The target is a thioesterase from Gammaproteobacteria.

Target sequence: MMLTEEQLTEFASNFVKVIPHCLHLNMSLIKAGRDGIELEMPYDDRLVGNPETGVIHSGAITTLMDSCCGLAVFTRMEQLEACPTLDLRIDHMKTAEPGKAVRAFAEAYHITRSMVFTRGVVYQESRDKPVAHAVGTFMRVGRNSMKSMQEHFQ

Starting binder sequence: DDDDFPYRVRIRMVEDPDDGKLYIVLTLEKRDENGEIKRVEFTIPYYLAEYLDYIIYLLVYYFENNN

In silico complex, binder last:
């Protein structure tokens, strides 16, 4: 039995409040559903990579995408389990417009015994005008905590 | 050019076979003004994952200042 959308929403909302880089970037959950996860990162002067233009640094965009794809994994699961990033490739296509929030949407499009496959987009106005695209693979380590994951890979 | 030469960022988790510890491998790849592929790769201990946004910023800055 898959996690309900209510369970997904609760988990994803707590995730962005607990994970340090999500908290540092003030990510918030816009929507968690069967179709995917949508996050928002507000514009903040702390994120500026180029002070002359106000353009935010690509590291923030990458972190937003990784977090969003990682959360999207749980849309295909029956229980919460640690699913670390195995391989995530992000194509940055253009800079984000200064002074505006940035959104990410990600979906899990395939799941196997050991992996979940995701894709995502970072955008401001519309998903048809992407700031970045990503394709990622997440490893299904097992049910429960990050400690179990470390013991698995150590 | 106005497109800022698209960047590809790759994040991989790898286990070092020699010490058994987990690392994050960050790769930045872009085309330079001559169309050639430039690539930089950093290997980071897994416990620094919370600083990925800053690490990627520095990697991109490094590329921009070595072109």
């Amino acid at each position: 039995m898959m996690l309900t959308e209510e369970q997904l929403t609760e988990f994803a909302s707590n995730f962005v409040k607990v994970i340090p880089h999500c908290l540092h970037l003030n990510m918030s959950l816009i929507k968690a559903g069967r179709d995917g996860i949508e996050l928002e990162m507000p514009y903040d002067d702390r994120l500026v990579g180029n002070p002359e233009t106000g353009v935010i640094h690509s590291g923030a965009i990458t972190t937003l995408m990784d977090s969003c794809c990682g959360l999207a994994v749980f849309t295909r699961m029956e229980q919460l389990e640690a699913c670390p990033t195995l391989d995530l490739r992000i194509d940055h296509m253009k800079t984000a417009e200064p002074g505006k929030a940035v959104r990410a949407f990600a979906e899990a499009y395939h799941i196997t015994r050991s992996m979940v496959f995701t894709r995502g987009v970072v955008y401001q106005e519309s998903r048809d005008k992407p700031v970045a695209h990503a394709v990622g693979t997440f490893m299904r380590v097992g049910r429960n905590s990050m400690k179990s994951m470390q013991e698995h890979f150590q | 050019d106005d497109d800022d030469f698209p960047y590809r960022v790759r994040i991989r988790m790898v286990e070092d076979p020699d010490d058994g510890k987990l690392y994050i491998v960050l790769t930045l790849e872009k085309r330079d003004e001559n169309g050639e592929i430039k690539r930089v790769e950093f290997t980071i201990p897994y416990y620094l994952a919370e600083y990925l946004d800053y690490i990627i910023y520095l990697l991109v800055y490094y590329f921009e200042n070595n072109n």

All structures and binding outcomes here are computed predictions, and none has been measured in an assay.

## Variant 1: L22P+L59F

Binder Leu22, in the second strand, rests against target Phe153, while binder Leu59, in the helix, has no lasting target contact. The predicted outcome is no change in affinity, so the starting design remains the running best. Pro22 still meets Phe153, and Phe59 finds no steady partner. Binder Tyr54 loses its hydrogen bond and packing with target His24, apparently at little cost.

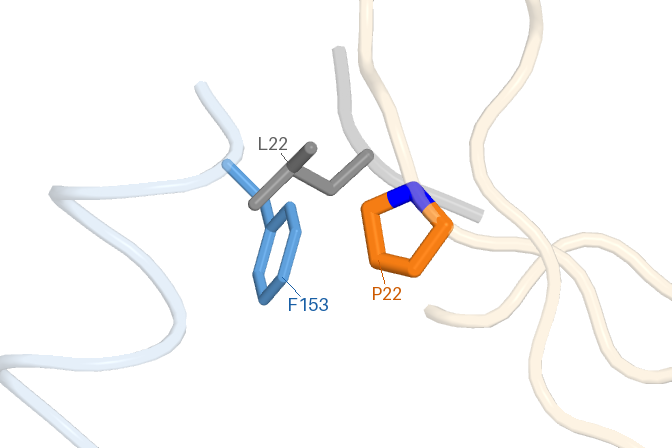
L22P beside target Phe153, with the old binder overlaid on the new pose, the old side chain gray, the new one orange and the target blue. In every panel, a dashed line is a polar contact in that particular model; the text counts only contacts that most of the models share.

## Variant 2: I11G+R12K

In the binder's first strand, Ile11 pairs its backbone with target Leu88 and packs against it, and Arg12 lies against target Asp87. Modeling suggests that the binder loses affinity, and the edits are dropped. No reliable pose emerges. Glycine removes a hydrophobic side chain and loosens a strand, a plausible cause, although Lys12 may contribute.

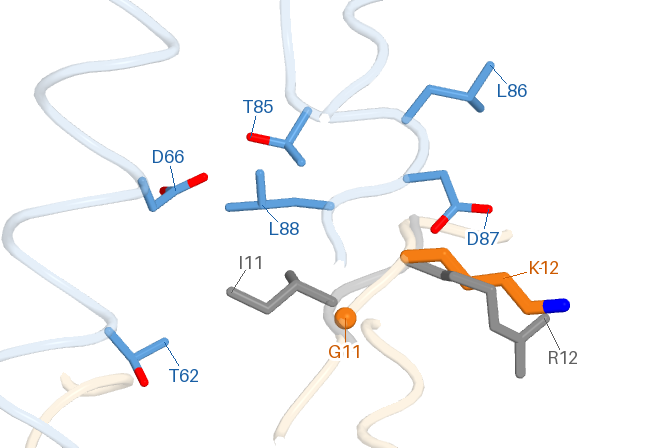
I11G+R12K overlaid on the earlier pose, near target Asp87 and Leu88.

## Variant 3: A49G+Y57L

Binder Ala49, in a loop, grazes target His21, and the helix residue Tyr57 contacts target Gly49 and His57. These edits are predicted to leave the interaction about as it was, and are not kept. The variant cannot be placed with confidence, so it is weak evidence that the tyrosine is dispensable.

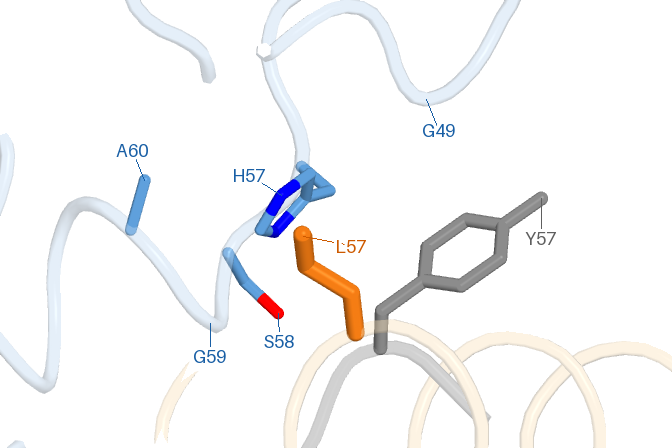
Y57L overlaid on the earlier pose, near target Gly49 and His57.

## Variant 4: I11V+V60F

Binder Ile11 sits against target Leu88, and Val60, in the helix, only brushes target Ser58. Predicted binding weakens relative to the running best, which stands. The pose is uncertain. Valine may fill too little space, or phenylalanine may crowd the helix face.

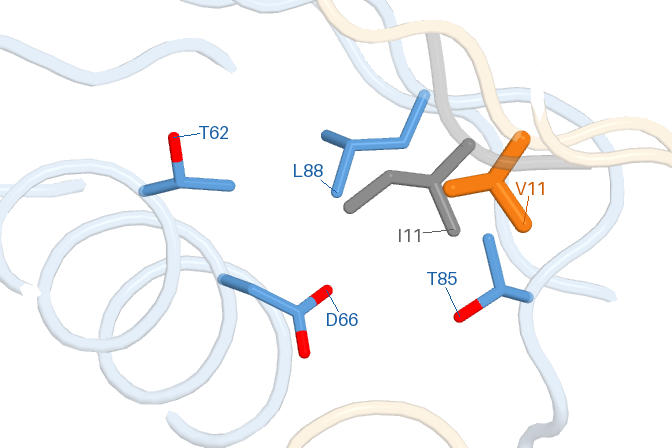
I11V with target Thr62, Asp66, Thr85 and Leu88.

## Variant 5: R8H+M13I

In the first strand, binder Arg8 forms a salt bridge with target Asp91, while Met13 touches target Pro84 and pairs with the backbone of Leu86. With these edits, the binder is predicted to underperform the running best, and both are discarded. There is no dependable pose to inspect. Mostly uncharged histidine would replace the salt bridge poorly, but branching at position 13 could also matter.

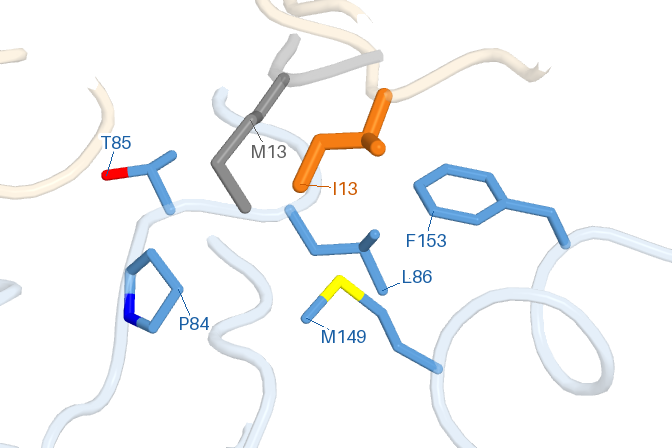
M13I near target Pro84, Leu86 and Phe153.

## Variant 6: Y7L+L22Y

Binder Tyr7, early in the first strand, meets target His92 through both backbone and side chain, and Leu22 touches target Phe153. The predicted effect on binding is strongly favorable, and this variant becomes the running best.

Leu7 and Tyr22 keep the same partners, but the pose shifts. Binder Val9 now reaches target Thr62, binder Tyr46 meets target Phe153, and binder Asp53 hydrogen-bonds to target His21, while binder Ile56 leaves target Gly59. The smaller leucine may let the binder settle more closely, though neither edit is tested alone.

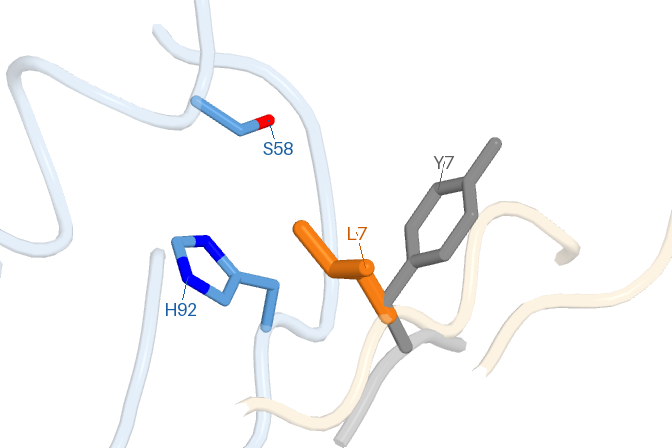
Y7L with target Ser58 and His92.

## Variant 7: F5W+N65L

Binder Phe5, in the opening loop, skims target His92 and Met93, and Asn65, late in the helix, skims target Gly49. No change in affinity is predicted, and neither edit is retained. Neither new side chain holds a steady contact, so the added hydrophobic surface probably goes unused.

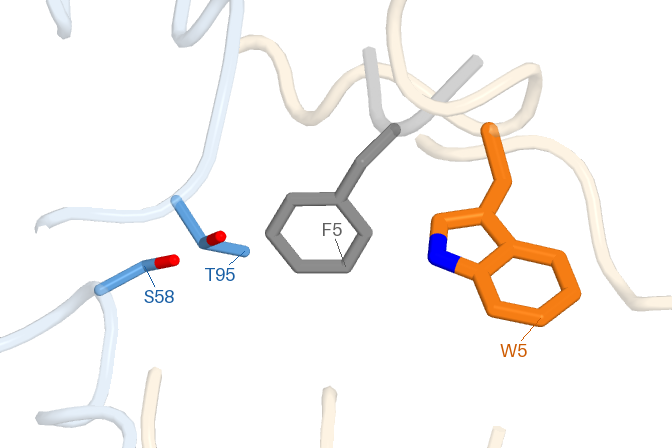
F5W with target Ser58 and Thr95.

## Variant 8: P6T+L7N

Binder Pro6 lightly touches target His92, against which Leu7 packs and pairs its backbone. Modeling suggests a large loss of affinity, and the running best is unchanged. No trustworthy pose results. Asparagine is polar and a poor strand former, so it may undo leucine's fit, although Thr6 cannot be excluded.

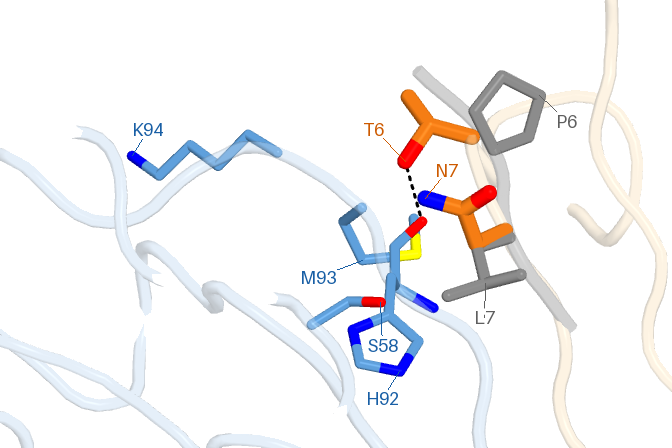
P6T+L7N near target His92, Met93 and Lys94.

## Variant 9: L7R+Y57F

Binder Leu7 packs against target His92, and binder Tyr57 now lies against target Leu25, His57, Gly59 and Ala60. The pair is predicted to weaken the interaction greatly and is set aside. Arg7 keeps the backbone hydrogen bond but loses the packing, and Phe57 loses target His57. New contacts from binder Phe5 to target Lys94 and binder Tyr61 to target His57 evidently do not compensate. Together with variant 8, this suggests that position 7 prefers a nonpolar side chain.

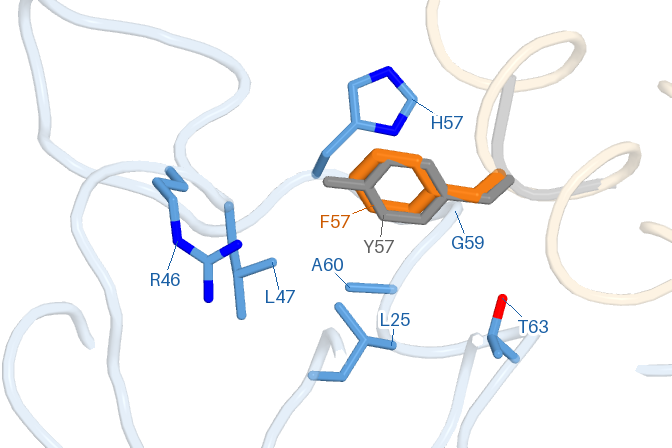
Y57F near target Leu25, His57, Gly59 and Ala60.

## Variant 10: D2E+Y57Q

Binder Asp2, near the chain's start, grazes target Thr95, and Tyr57 covers the patch from target Leu25 to Ala60. Predicted binding is unchanged, and the running best stays. Glu2 grazes target Met93 instead. Gln57 keeps target His57 and Gly59 but gives up Leu25 and Ala60, suggesting that an aromatic ring is not essential here.

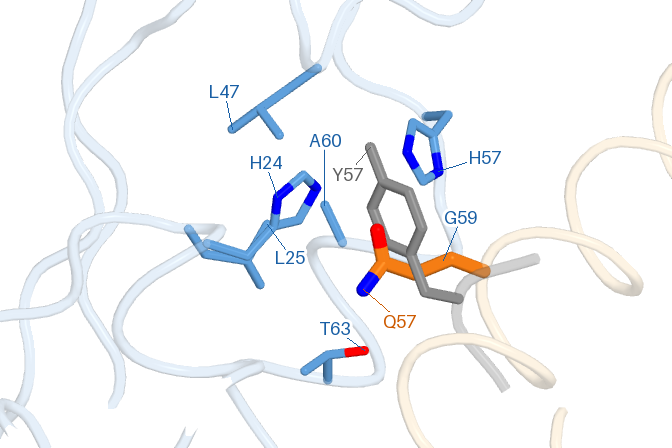
Y57Q near target Leu25, His57, Gly59 and Ala60.

## Variant 11: P6K+M13L

At opposite ends of the first strand, binder Pro6 brushes target His92, while Met13 pairs with target Leu86 and packs against it and Phe153. The edited binder is predicted to outperform the running best and replaces it.

Lys6 makes a backbone hydrogen bond with target His92 and lies against Met93 and Lys94. Leu13 keeps its hold on Leu86 but leaves Phe153. Replacing proline, which has no backbone NH and restricts the chain, probably extends the strand pairing, though Leu13 may share the credit.

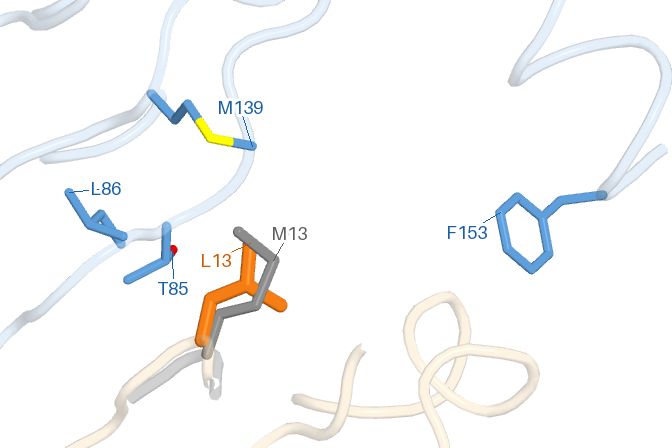
M13L with target Thr85, Leu86, Met139 and Phe153.

## Variant 12: F5W+Y54S+I56L

Binder Phe5 now rests on target Asp91. In the binder's helix, Tyr54 skims target Pro20 and His21, and Ile56 contacts target Thr62. The predicted effect is favorable, and all three edits are carried forward.

Trp5 and Leu56 keep their partners, while Ser54 has no steady one. Binder Tyr57 packs against target Leu25 and trades a backbone hydrogen bond to target His57 for one involving a side chain. Binder Val9 leaves target Thr62, and binder Val60 leaves target His57. The helix may seat better, but the contacts single out no edit.

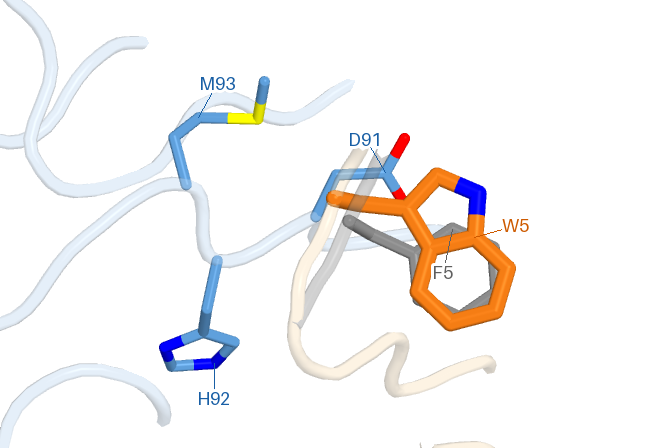
F5W with target Asp91, His92 and Met93.

## Variant 13: R8K+R12I

Binder Arg8 bridges to target Asp91 and lies along Arg89 despite their like charges, while binder Arg12 contacts target Asp87. A large loss of affinity is predicted, so both arginines stay. Lys8 preserves the salt bridge but not the Arg89 packing, and Ile12 hardly reaches target Leu86 and Asp87. Binder Trp5 leaves target Asp91, and binder Arg10 comes close to the positive target Arg89. Arginine's reach and flat charged group may suit this charged surface better than either replacement.

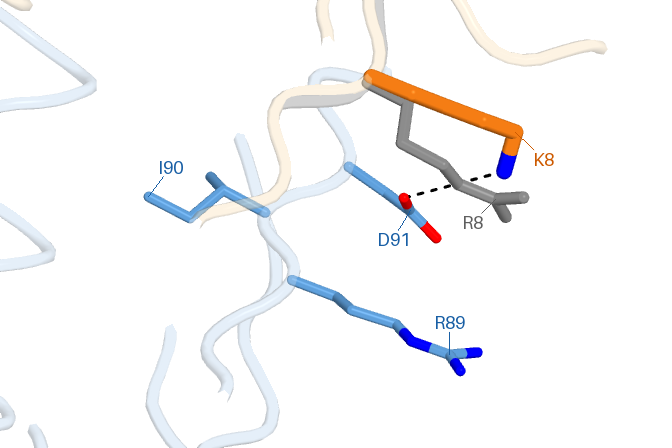
R8K with target Arg89, Ile90 and Asp91.

## Variant 14: I11F+L13F

Binder Ile11 and Leu13 pair with target Leu88 and Leu86, their side chains touching target Thr85 and the Leu86 and Phe153 patch, respectively. Modeling suggests lower affinity, and the edits are dropped. The rings reach further, Phe11 to target Asp66 and Leu88, and Phe13 to target Met139. However, the pose shifts: binder Ala49 and Glu50 engage target His21, while binder Asp53 loses its hydrogen bond there and binder Tyr57 leaves target Leu25. The extra bulk may displace the helix.

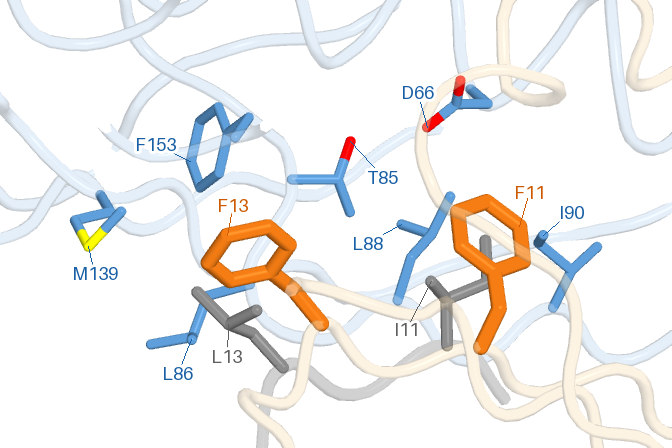
I11F+L13F near target Asp66, Leu86, Leu88, Met139 and Phe153.

## Variant 15: D3G+Y22L+E36N

Binder Tyr22 rests on target Phe153, while Asp3 in the opening loop and Glu36 in the third strand have no lasting target contact. The edits are predicted to leave binding about the same and are not adopted. Leu22 spreads across target Met146, Met149, Gln150 and Phe153. Binder Glu15 and Gly20 gain contacts nearby, but binder Tyr46 loses target Phe153. This tolerated reversal hints that Leu7 matters more than Tyr22 in variant 6.

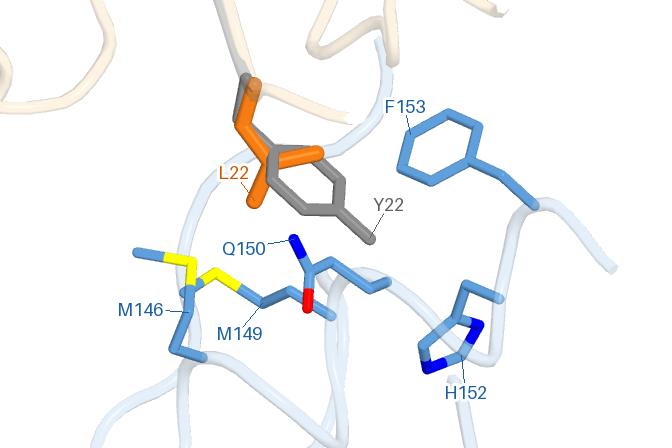
Y22L near target Met146, Met149, Gln150 and Phe153.

## Variant 16: I11L+Y57S

Binder Ile11 touches target Thr85 and pairs with Leu88, while binder Tyr57 covers its helix-side patch and hydrogen-bonds to target His57. Predicted binding weakens, and the running best stands. Leu11 keeps the pairing but trades Thr85 for target Asp66, and Ser57 retains only packing with target His57. Binder Asp53 again loses its bond to target His21 as binder Glu50 moves in. Either the altered shape at 11 or the reduced coverage at 57 could be responsible.

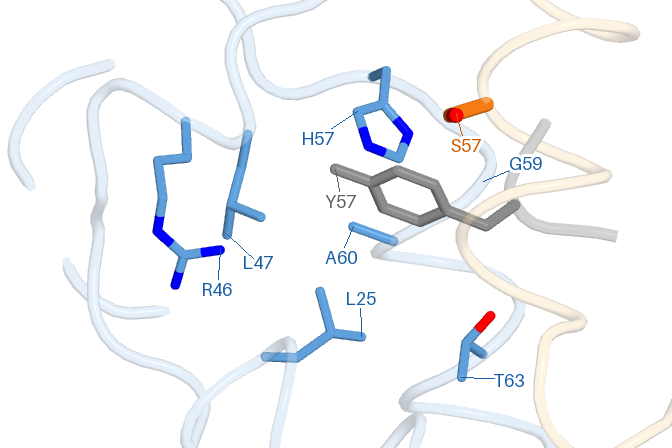
Y57S near target Leu25, His57, Gly59 and Ala60.

## The final design

The overall best is variant 12, carrying F5W+P6K+Y7L+M13L+L22Y+Y54S+I56L. It is predicted to bind far better than the starting design, with a confidently modeled interface.

Final binder sequence: DDDDWKLRVRIRLVEDPDDGKYYIVLTLEKRDENGEIKRVEFTIPYYLAEYLDSILYLLVYYFENNN

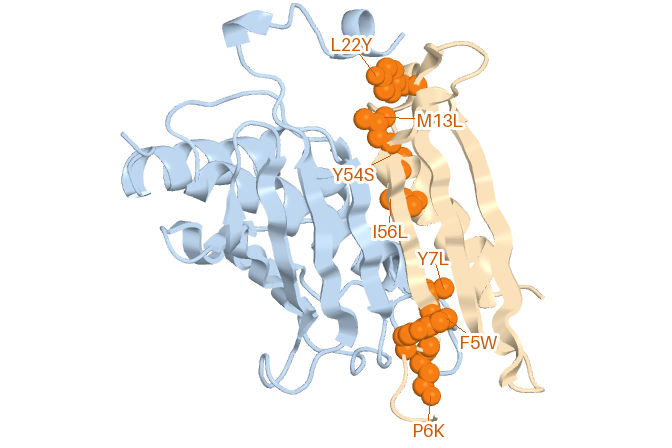
The final complex, with the target pale blue, the binder pale orange and the side chains that differ from the start as orange spheres.

The predictions favor a binder strand, residues 6 to 13, paired with the target backbone from His92 to Leu86. Along it they favor a residue other than proline at 6, leucine at 7 against target His92, isoleucine at 11 and leucine at 13. Arginines at 8, 10 and 12 complement the charged row of target Asp91, Arg89 and Asp87.

The binder's helix supplies a second surface, with Asp53 at target His21, Leu56 at Thr62, Tyr57 around His57, and Val60 and Glu64 at Ser58. Position 57 also appears to accept glutamine. Binder Tyr22 and Tyr46 cover target Phe153, although position 22 tolerates other hydrophobic side chains.

The predictions argue against polar or charged residues at 7, replacing Ile11, Arg8 or Arg12, and crowding the strand with aromatic rings at 11 and 13. Because every variant combines edits, these preferences for individual positions remain inferences.